# Tuning a minibinder against a Morganella CbtA family toxin

A surface rich in arginine and lysine poses an awkward chemical problem. These side chains end in positive charges that favor water or acidic partners, yet their stems are greasy. At this site on a CbtA family protein from Morganella, the toxin of a toxin-antitoxin system, they lay among nonpolar helix residues and along a strand with backbone hydrogen bonds to offer.

The target sequence: MNNTAVPASPAAVWQTQLTYLLQQHYGLTLNDTEFSDERVIEACLSRGMSLCEALNAFAEKYALVRTDRRNNGITEPSHSITATDILRARKATGLTVHRRTHTTSRYTSV

The starting minibinder, 83 residues long: SFVDEERAFDAADEFAREEGIEADKIELLIEYPLRGNRSILLFTYADSDEPEDWLYYKAVFDGENFTFERISLEEAARILEQQ

The two are predicted to dock like this:
């Protein structure tokens, strides 16, 4: 079948993002978590939970430690998913509508 | 998508020009439809790959025009959480 795009279900959109977030930040796969079951995701959605809330609840419940923190400073680094992580995941998974523009300032239209 | 993307990006370009915003990229992260042919659009203006360095704008489409408001990274994430 040569069709390139079918609109993904809300659960499939979650699974795409969760796959990236789990691997990038915790070294886990989707199948290592309850989120491999779309019914779990659908329950989260029906309760009005965001992806960030659901993942952070899971991370707290199982005391997940981020694998991508390199800060060895005085303060203990947070192991939760942040707004920055969500934005990076959204971009990396191609869930944004993207137009390349140079958008230089008016006077710099060199 | 509810709004014409070309119009939306033209508005974002014009806004950047008016405000003196310089960016390598403009991205539309999400369109969140509202009732009555209105929408909220979340735009970023980026010069780097680090989201902390980007500018985040909420553009409200009222059916005819776009109005831009600067928002924080945290507010942008909250808009994305509304799905």
């Amino acid at each position: 079948m040569n069709n390139t795009a079918v609109p993904a279900s809300p659960a499939a959109v979650w699974q795409t993002q969760l796959t990236y977030l789990l691997q990038q930040h915790y070294g886990l796969t989707l199948n290592d978590t309850e989120f491999s079951d779309e019914r779990v995701i659908e329950a989260c959605l029906s309760r009005g939970m965001s992806l960030c809330e659901a993942l952070n609840a899971f991370a707290e419940k199982y005391a997940l430690v981020r694998t991508d923190r390199r800060n060895n400073g005085i303060t203990e680094p947070s192991h939760s998913i942040t707004a920055t992580d969500i934005l990076r995941a959204r971009k990396a998974t191609g869930l944004t509508v993207h137009r390349r523009t140079h958008t230089t300032s008016r006077y710099t239209s060199v | 998508s509810f709004v014409d993307e070309e119009r939306a990006f033209d508005a974002a370009d014009e806004f950047a020009r008016e405000e003196g915003i310089e960016a390598d990229k403009i991205e539309l992260l999400i369109e969140y439809p509202l009732r009555g042919n209105r929408s909220i659009l979340l735009f970023t203006y980026a010069d780097s790959d680090e989201p902390e360095d980007w500018l985040y704008y909420k553009a409200v489409f009222d059916g005819e025009n776009f109005t831009f408001e600067r928002i924080s990274l945290e507010e942008a994430a909250r808009i994305l959480e509304q799905q």

Each mutant was built from and compared with the best design so far, called the parent sequence. All structures and binding effects here were computed, and would need experiments to confirm them.

Mutant 1. The predicted verdict on P51W, in a binder loop, was that binding worsened. The proline had rested against target T84 and R88, whereas the tryptophan mutant could not be placed on the target with confidence. A bulky indole may not have fitted where the compact ring sat, or the loop may have needed proline's stiffness. The change was dropped.

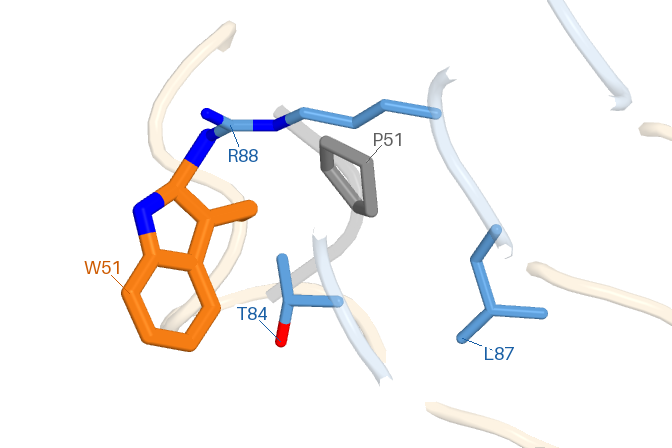
P51W beside target T84, L87 and R88, with the old side chain in gray, the new one in orange and target residues in blue. In every panel, a dashed line is a polar contact in that particular model; some don't hold up in repeat predictions, and the text doesn't count them.

Mutant 2. The L73P mutant, altered in the binder's second helix, was predicted to bind about as strongly as the parent sequence. Leucine had packed against target A83 and L87, while proline only grazed those two and T84. Proline also tends to strain a helix, so the contacts did not explain this tolerance. Leucine stayed.

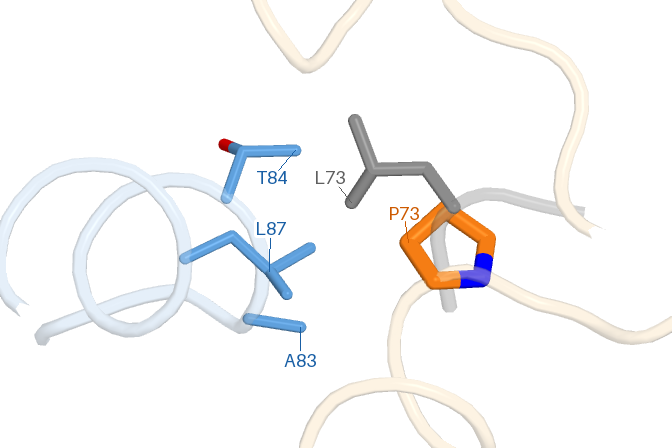
L73P with target A83, T84 and L87.

Mutant 3. With I30L, in the binder's first strand, the modelled association seemed to hold. Isoleucine had only brushed target R90, and leucine made no lasting contact. There was apparently little to lose, and the parent sequence was retained.

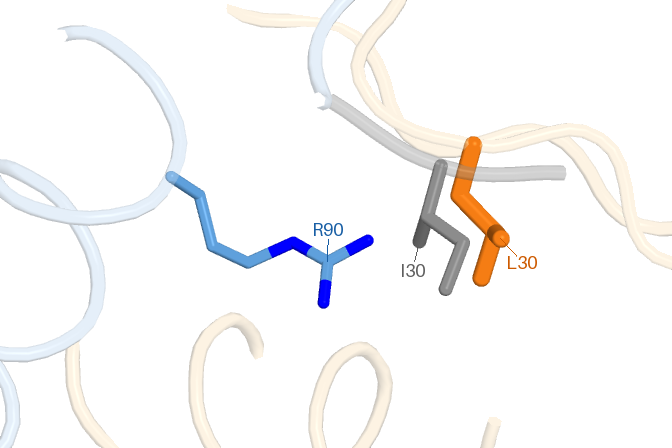
I30L with target R90.

Mutant 4. E27Q, in the same strand, left predicted affinity about level. The glutamate had been at the fringe of target K91 and H98, and the neutral glutamine settled against H98. That closer contact seemed too modest to matter, and the change was not kept.

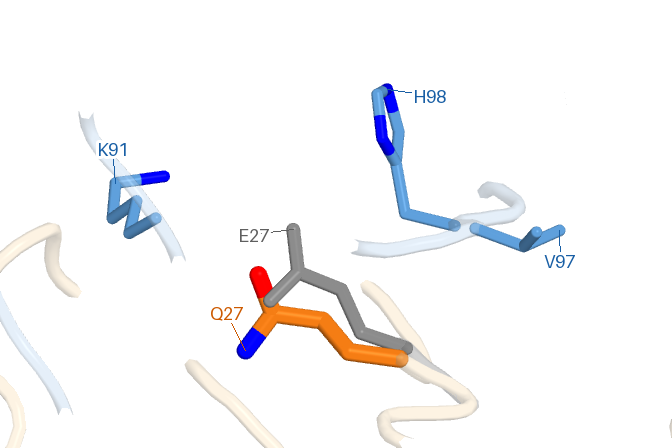
E27Q with target K91, V97 and H98.

Mutant 5. The computed outcome of Y56P, in the binder's third strand, was a more stable complex. Tyrosine had lain against target L87, and proline had no consistent contact with the target. However, binder W54 now packed against L87, while binder L73 lost its contact with target A83. Removing the tyrosine may have let the larger tryptophan cover that nonpolar spot. Y56P entered the parent sequence.

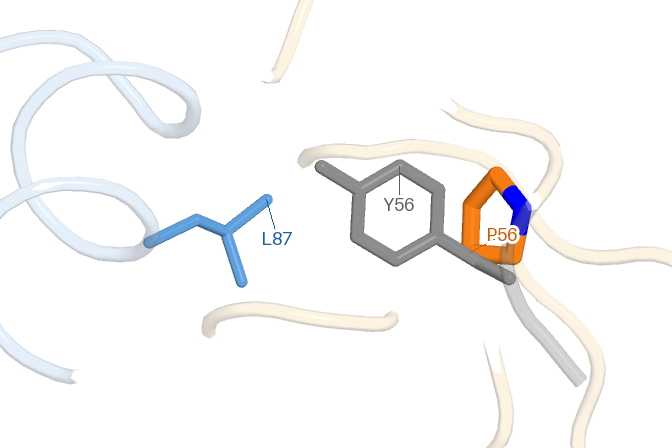
Y56P with target L87.

Mutant 6. For E31H, in the binder's first strand, the predicted verdict was steady binding. Neither glutamate nor histidine engaged the target in a sustained way, which probably explained why removing the charge mattered so little. The change was set aside.

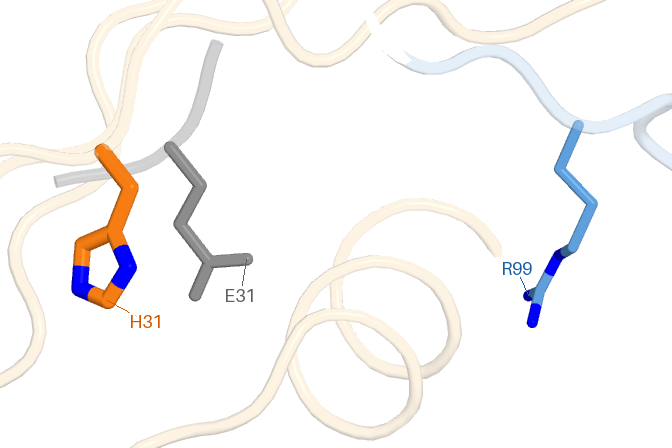
E31H with target R99.

Mutant 7. The F9Y mutant, altered in the binder's first helix, was expected to bind about as strongly as the parent sequence. Both rings lay against target H102. Elsewhere, the backbone of binder A23 gained a hydrogen bond to target R106, and binder D24 gained a backbone hydrogen bond to target T104 and a salt bridge with R106. Binder E81 lost its hydrogen bond to the backbone of target C52. Gains and losses may have offset each other, and phenylalanine remained.

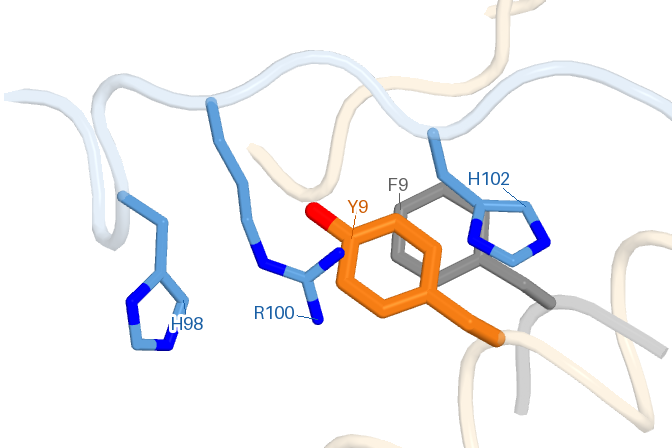
F9Y with target H98, R100 and H102.

Mutant 8. With E5D, also in the first helix, the computed association appeared unchanged. The shorter acid preserved the salt bridge with target R100 and also packed against it. Much the same chemistry was on offer, and the parent sequence stood.

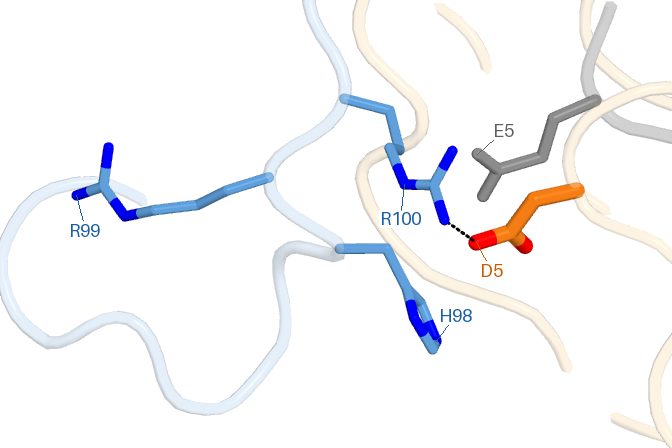
E5D with target H98, R99 and R100.

Mutant 9. Pairing E52Q in a binder loop with L80A in the second helix gave roughly equal predicted affinity. Binder E52 had packed against target T84 and formed a salt bridge with R88, whereas glutamine merely skimmed T84. Alanine kept leucine's packing against target R90 but lost its backbone hydrogen bond to that residue. A new contact between binder R17 and target Y107 may have compensated. Neither change was adopted.

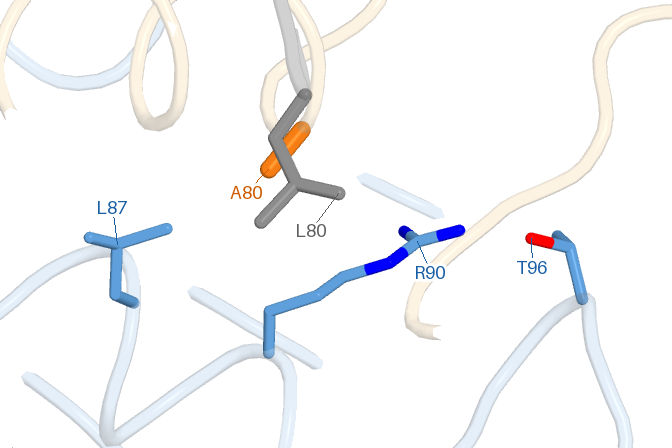
L80A with target L87, R90 and T96.

Mutant 10. E22H, in a binder loop, left the modelled stability of the complex about the same. Glutamate had made only glancing contact with target Y107, and histidine found no regular partner. The position seemed peripheral, and glutamate stayed.

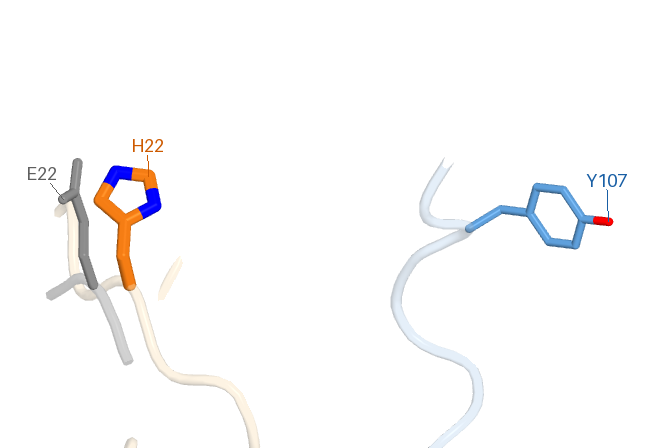
E22H with target Y107.

Mutant 11. The predicted verdict on E5L with E27L, in the binder's first helix and first strand, was improved binding. Two salt bridges disappeared, from binder E5 to target R100 and from binder E27, in this parent sequence, to target K91. The new L5 had no stable contact, but L27 packed against K91, plausibly along its hydrocarbon stem. The binder also shifted. Its F9 left target H102 to pack against V97 and H98 and form a backbone hydrogen bond to R99, while binder I26 lost its backbone pairing with H102. The benefit may have come from this new seating, though neither change was tested alone. Both were carried forward.

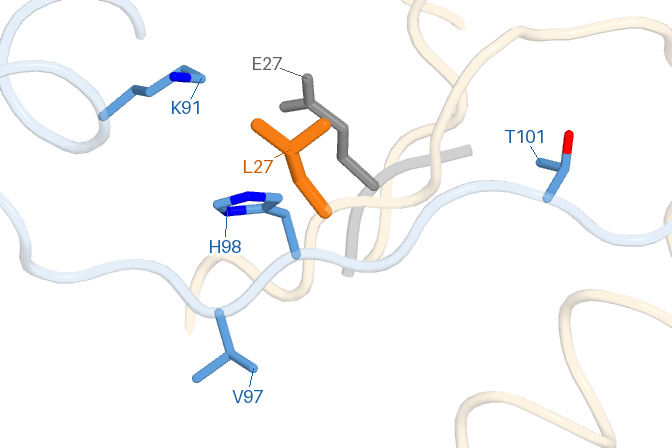
E27L with target K91, V97, H98 and T101.

Mutant 12. The mutant combining D13E in the first helix and I30T in the first strand was predicted to bind less strongly. Binder D13 had packed against target H102 and hydrogen bonded to its backbone, while the longer glutamate lay against target R99 in a salt bridge. Threonine replaced isoleucine's packing against target R90 with a hydrogen bond. Binder E81 gained a hydrogen bond to target S50, but binder F9 lost its backbone bond to R99, and binder D49 its packing against target K91. The new polar contacts, which compete with water, perhaps failed to repay those losses. The two effects could not be separated, and both changes were discarded.

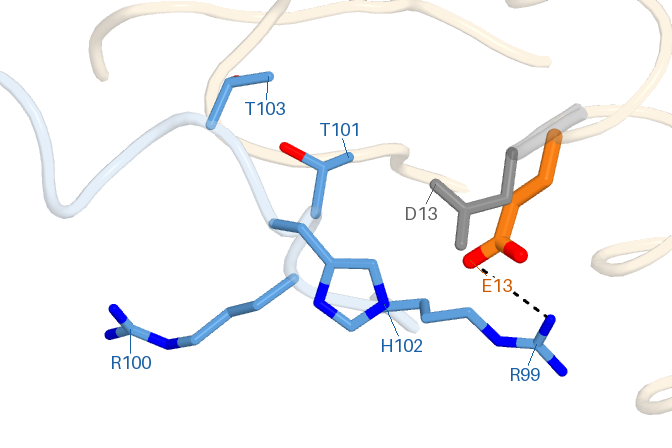
D13E with target R99, R100, T101, H102 and T103.

Mutant 13. With E81D, in the binder's second helix, the predicted association seemed to hold. Glutamate had packed against target S50, C52 and I86 and hydrogen bonded to the backbone of L51 and C52. Aspartate kept those backbone bonds, packed against S50 and L51, and added a hydrogen bond to S50, although binder D24 lost a salt bridge with target R100. Either acid apparently suited this stretch of backbone. The parent sequence kept glutamate.

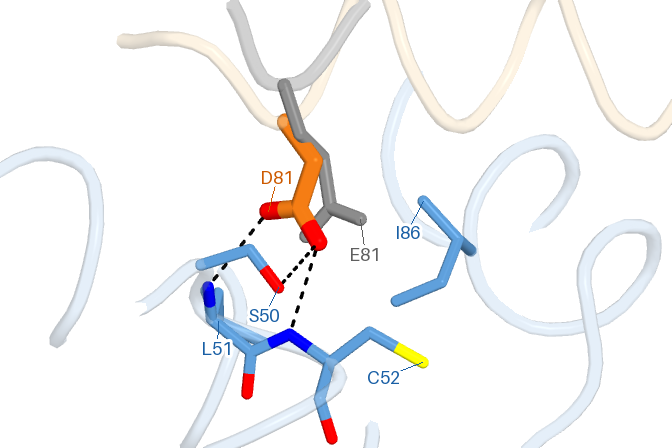
E81D with target S50, L51, C52 and I86.

Mutant 14. K25N, in the binder's first strand, brought a gain in predicted affinity. Lysine had held its positive charge close to that of target K91, whereas asparagine packed against target H98 and hydrogen bonded to it. Binder F9 stopped packing against H98, binder D49 stopped packing against K91, and binder D24 lost its salt bridge with target R100. Relief of repulsion and the new hydrogen bond probably outweighed those costs. K25N joined the parent sequence.

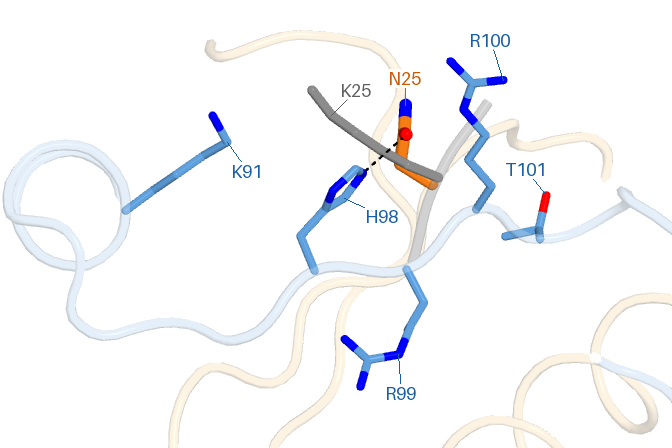
K25N with target K91, H98, R99, R100 and T101.

Mutant 15. The computed outcome of L28I in the first strand plus L73A in the second helix was a less stable complex. Binder position 28 kept its backbone pairing with target V97. Binder L73 had packed against target L87, but alanine scarcely reached A83, T84 or L87. New packing appeared between binder F9 and target H98, and between binder A77 and target I86. Thinner cover over L87 was a possible cause, but L73P had loosened that contact without penalty in an earlier parent sequence, so L28I could also have been responsible. Neither was kept.

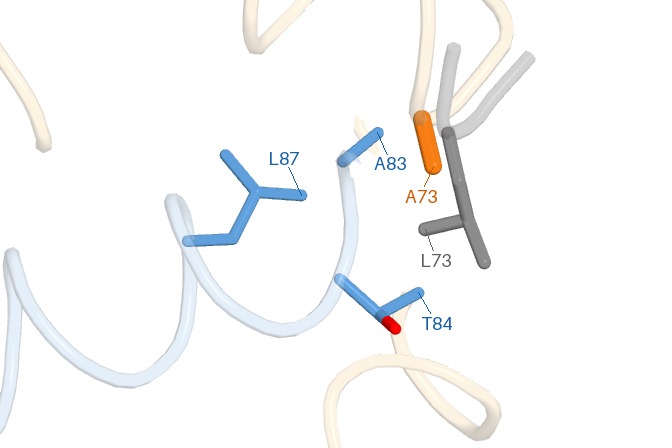
L73A with target A83, T84 and L87.

Mutant 16. For P51A in a binder loop with E81M in the second helix, the predicted verdict was far worse binding. Proline had nestled against target T84, L87 and R88, while glutamate had bonded to the backbone of target L51 and C52 and packed against nearby residues. No reliable pose emerged for the mutant. Alanine lacks proline's ring and methionine lacks the carboxylate, so two anchors may have gone at once, although their shares of the loss were unknown. The pair was rejected.

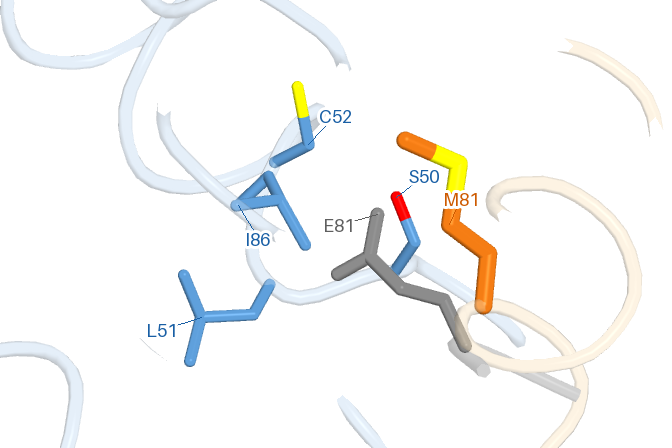
E81M, with the mutant laid onto the pose of the parent sequence, beside target S50, L51, C52 and I86.

Mutant 17. The L80I mutant, altered in the binder's second helix, was predicted to bind far less strongly. Both isomers packed against target R90. Binder I30 gained contact with R90, while binder A76 lost its packing against target L87. Isoleucine branches next to the backbone and may have disturbed how the helix sat, which would fit the earlier tolerance of alanine here alongside E52Q. Still, the contacts did not explain so large a drop. Leucine was retained.

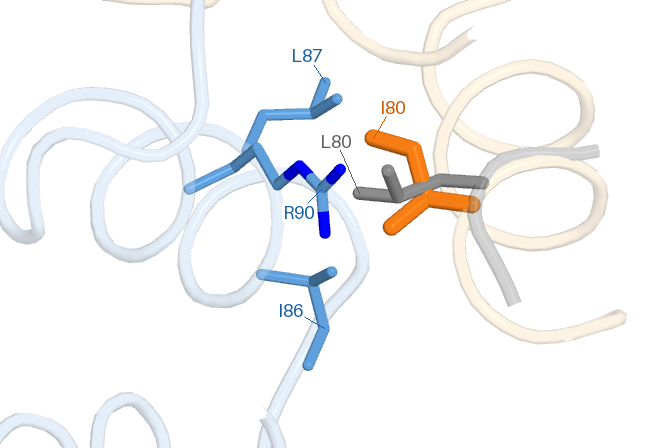
L80I with target I86, L87 and R90.

The best design was mutant 14, carrying E5L, K25N, E27L and Y56P. Its predicted binding was far better than that of the start, and its interface was modelled with confidence.

The final sequence: SFVDLERAFDAADEFAREEGIEADNILLLIEYPLRGNRSILLFTYADSDEPEDWLPYKAVFDGENFTFERISLEEAARILEQQ

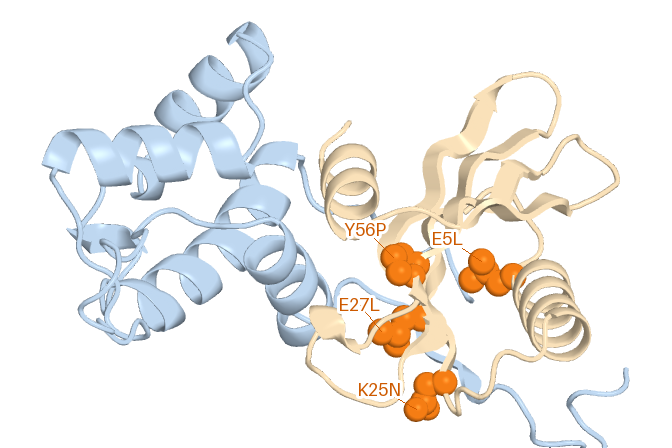
The whole final complex, with the target in pale blue, the binder in pale orange and the side chains that differ from the start as orange spheres.

The predictions favored a binder that paired with the target's strand, through backbone hydrogen bonds from binder D24, I26 and L28 to target T101, R99 and V97 respectively. Binder F9 laid an aromatic ring against V97 and R99, and binder E6 formed a salt bridge with R99. Near target K91 and H98, the preference was for a small neutral polar residue at binder position 25 and leucine at 27, the latter tested only together with leucine at 5.

Over the target's helical face, the favored design surrounded L87 with nonpolar binder residues P51, W54, L73 and A76, with proline at 56 apparently making room for the tryptophan. Binder A77 met target A83, and binder L80 met target R90. Acids served the edges: binder D49 paired with target K91, binder E50 and E52 with target R88, and either acid at binder position 81 held the backbone of target L51 and C52.

The predictions argued against lysine at binder position 25, tryptophan at 51 and isoleucine at 80. They also disfavored D13E with I30T, L28I with L73A, and especially giving up the proline at 51 and the acid at 81 together.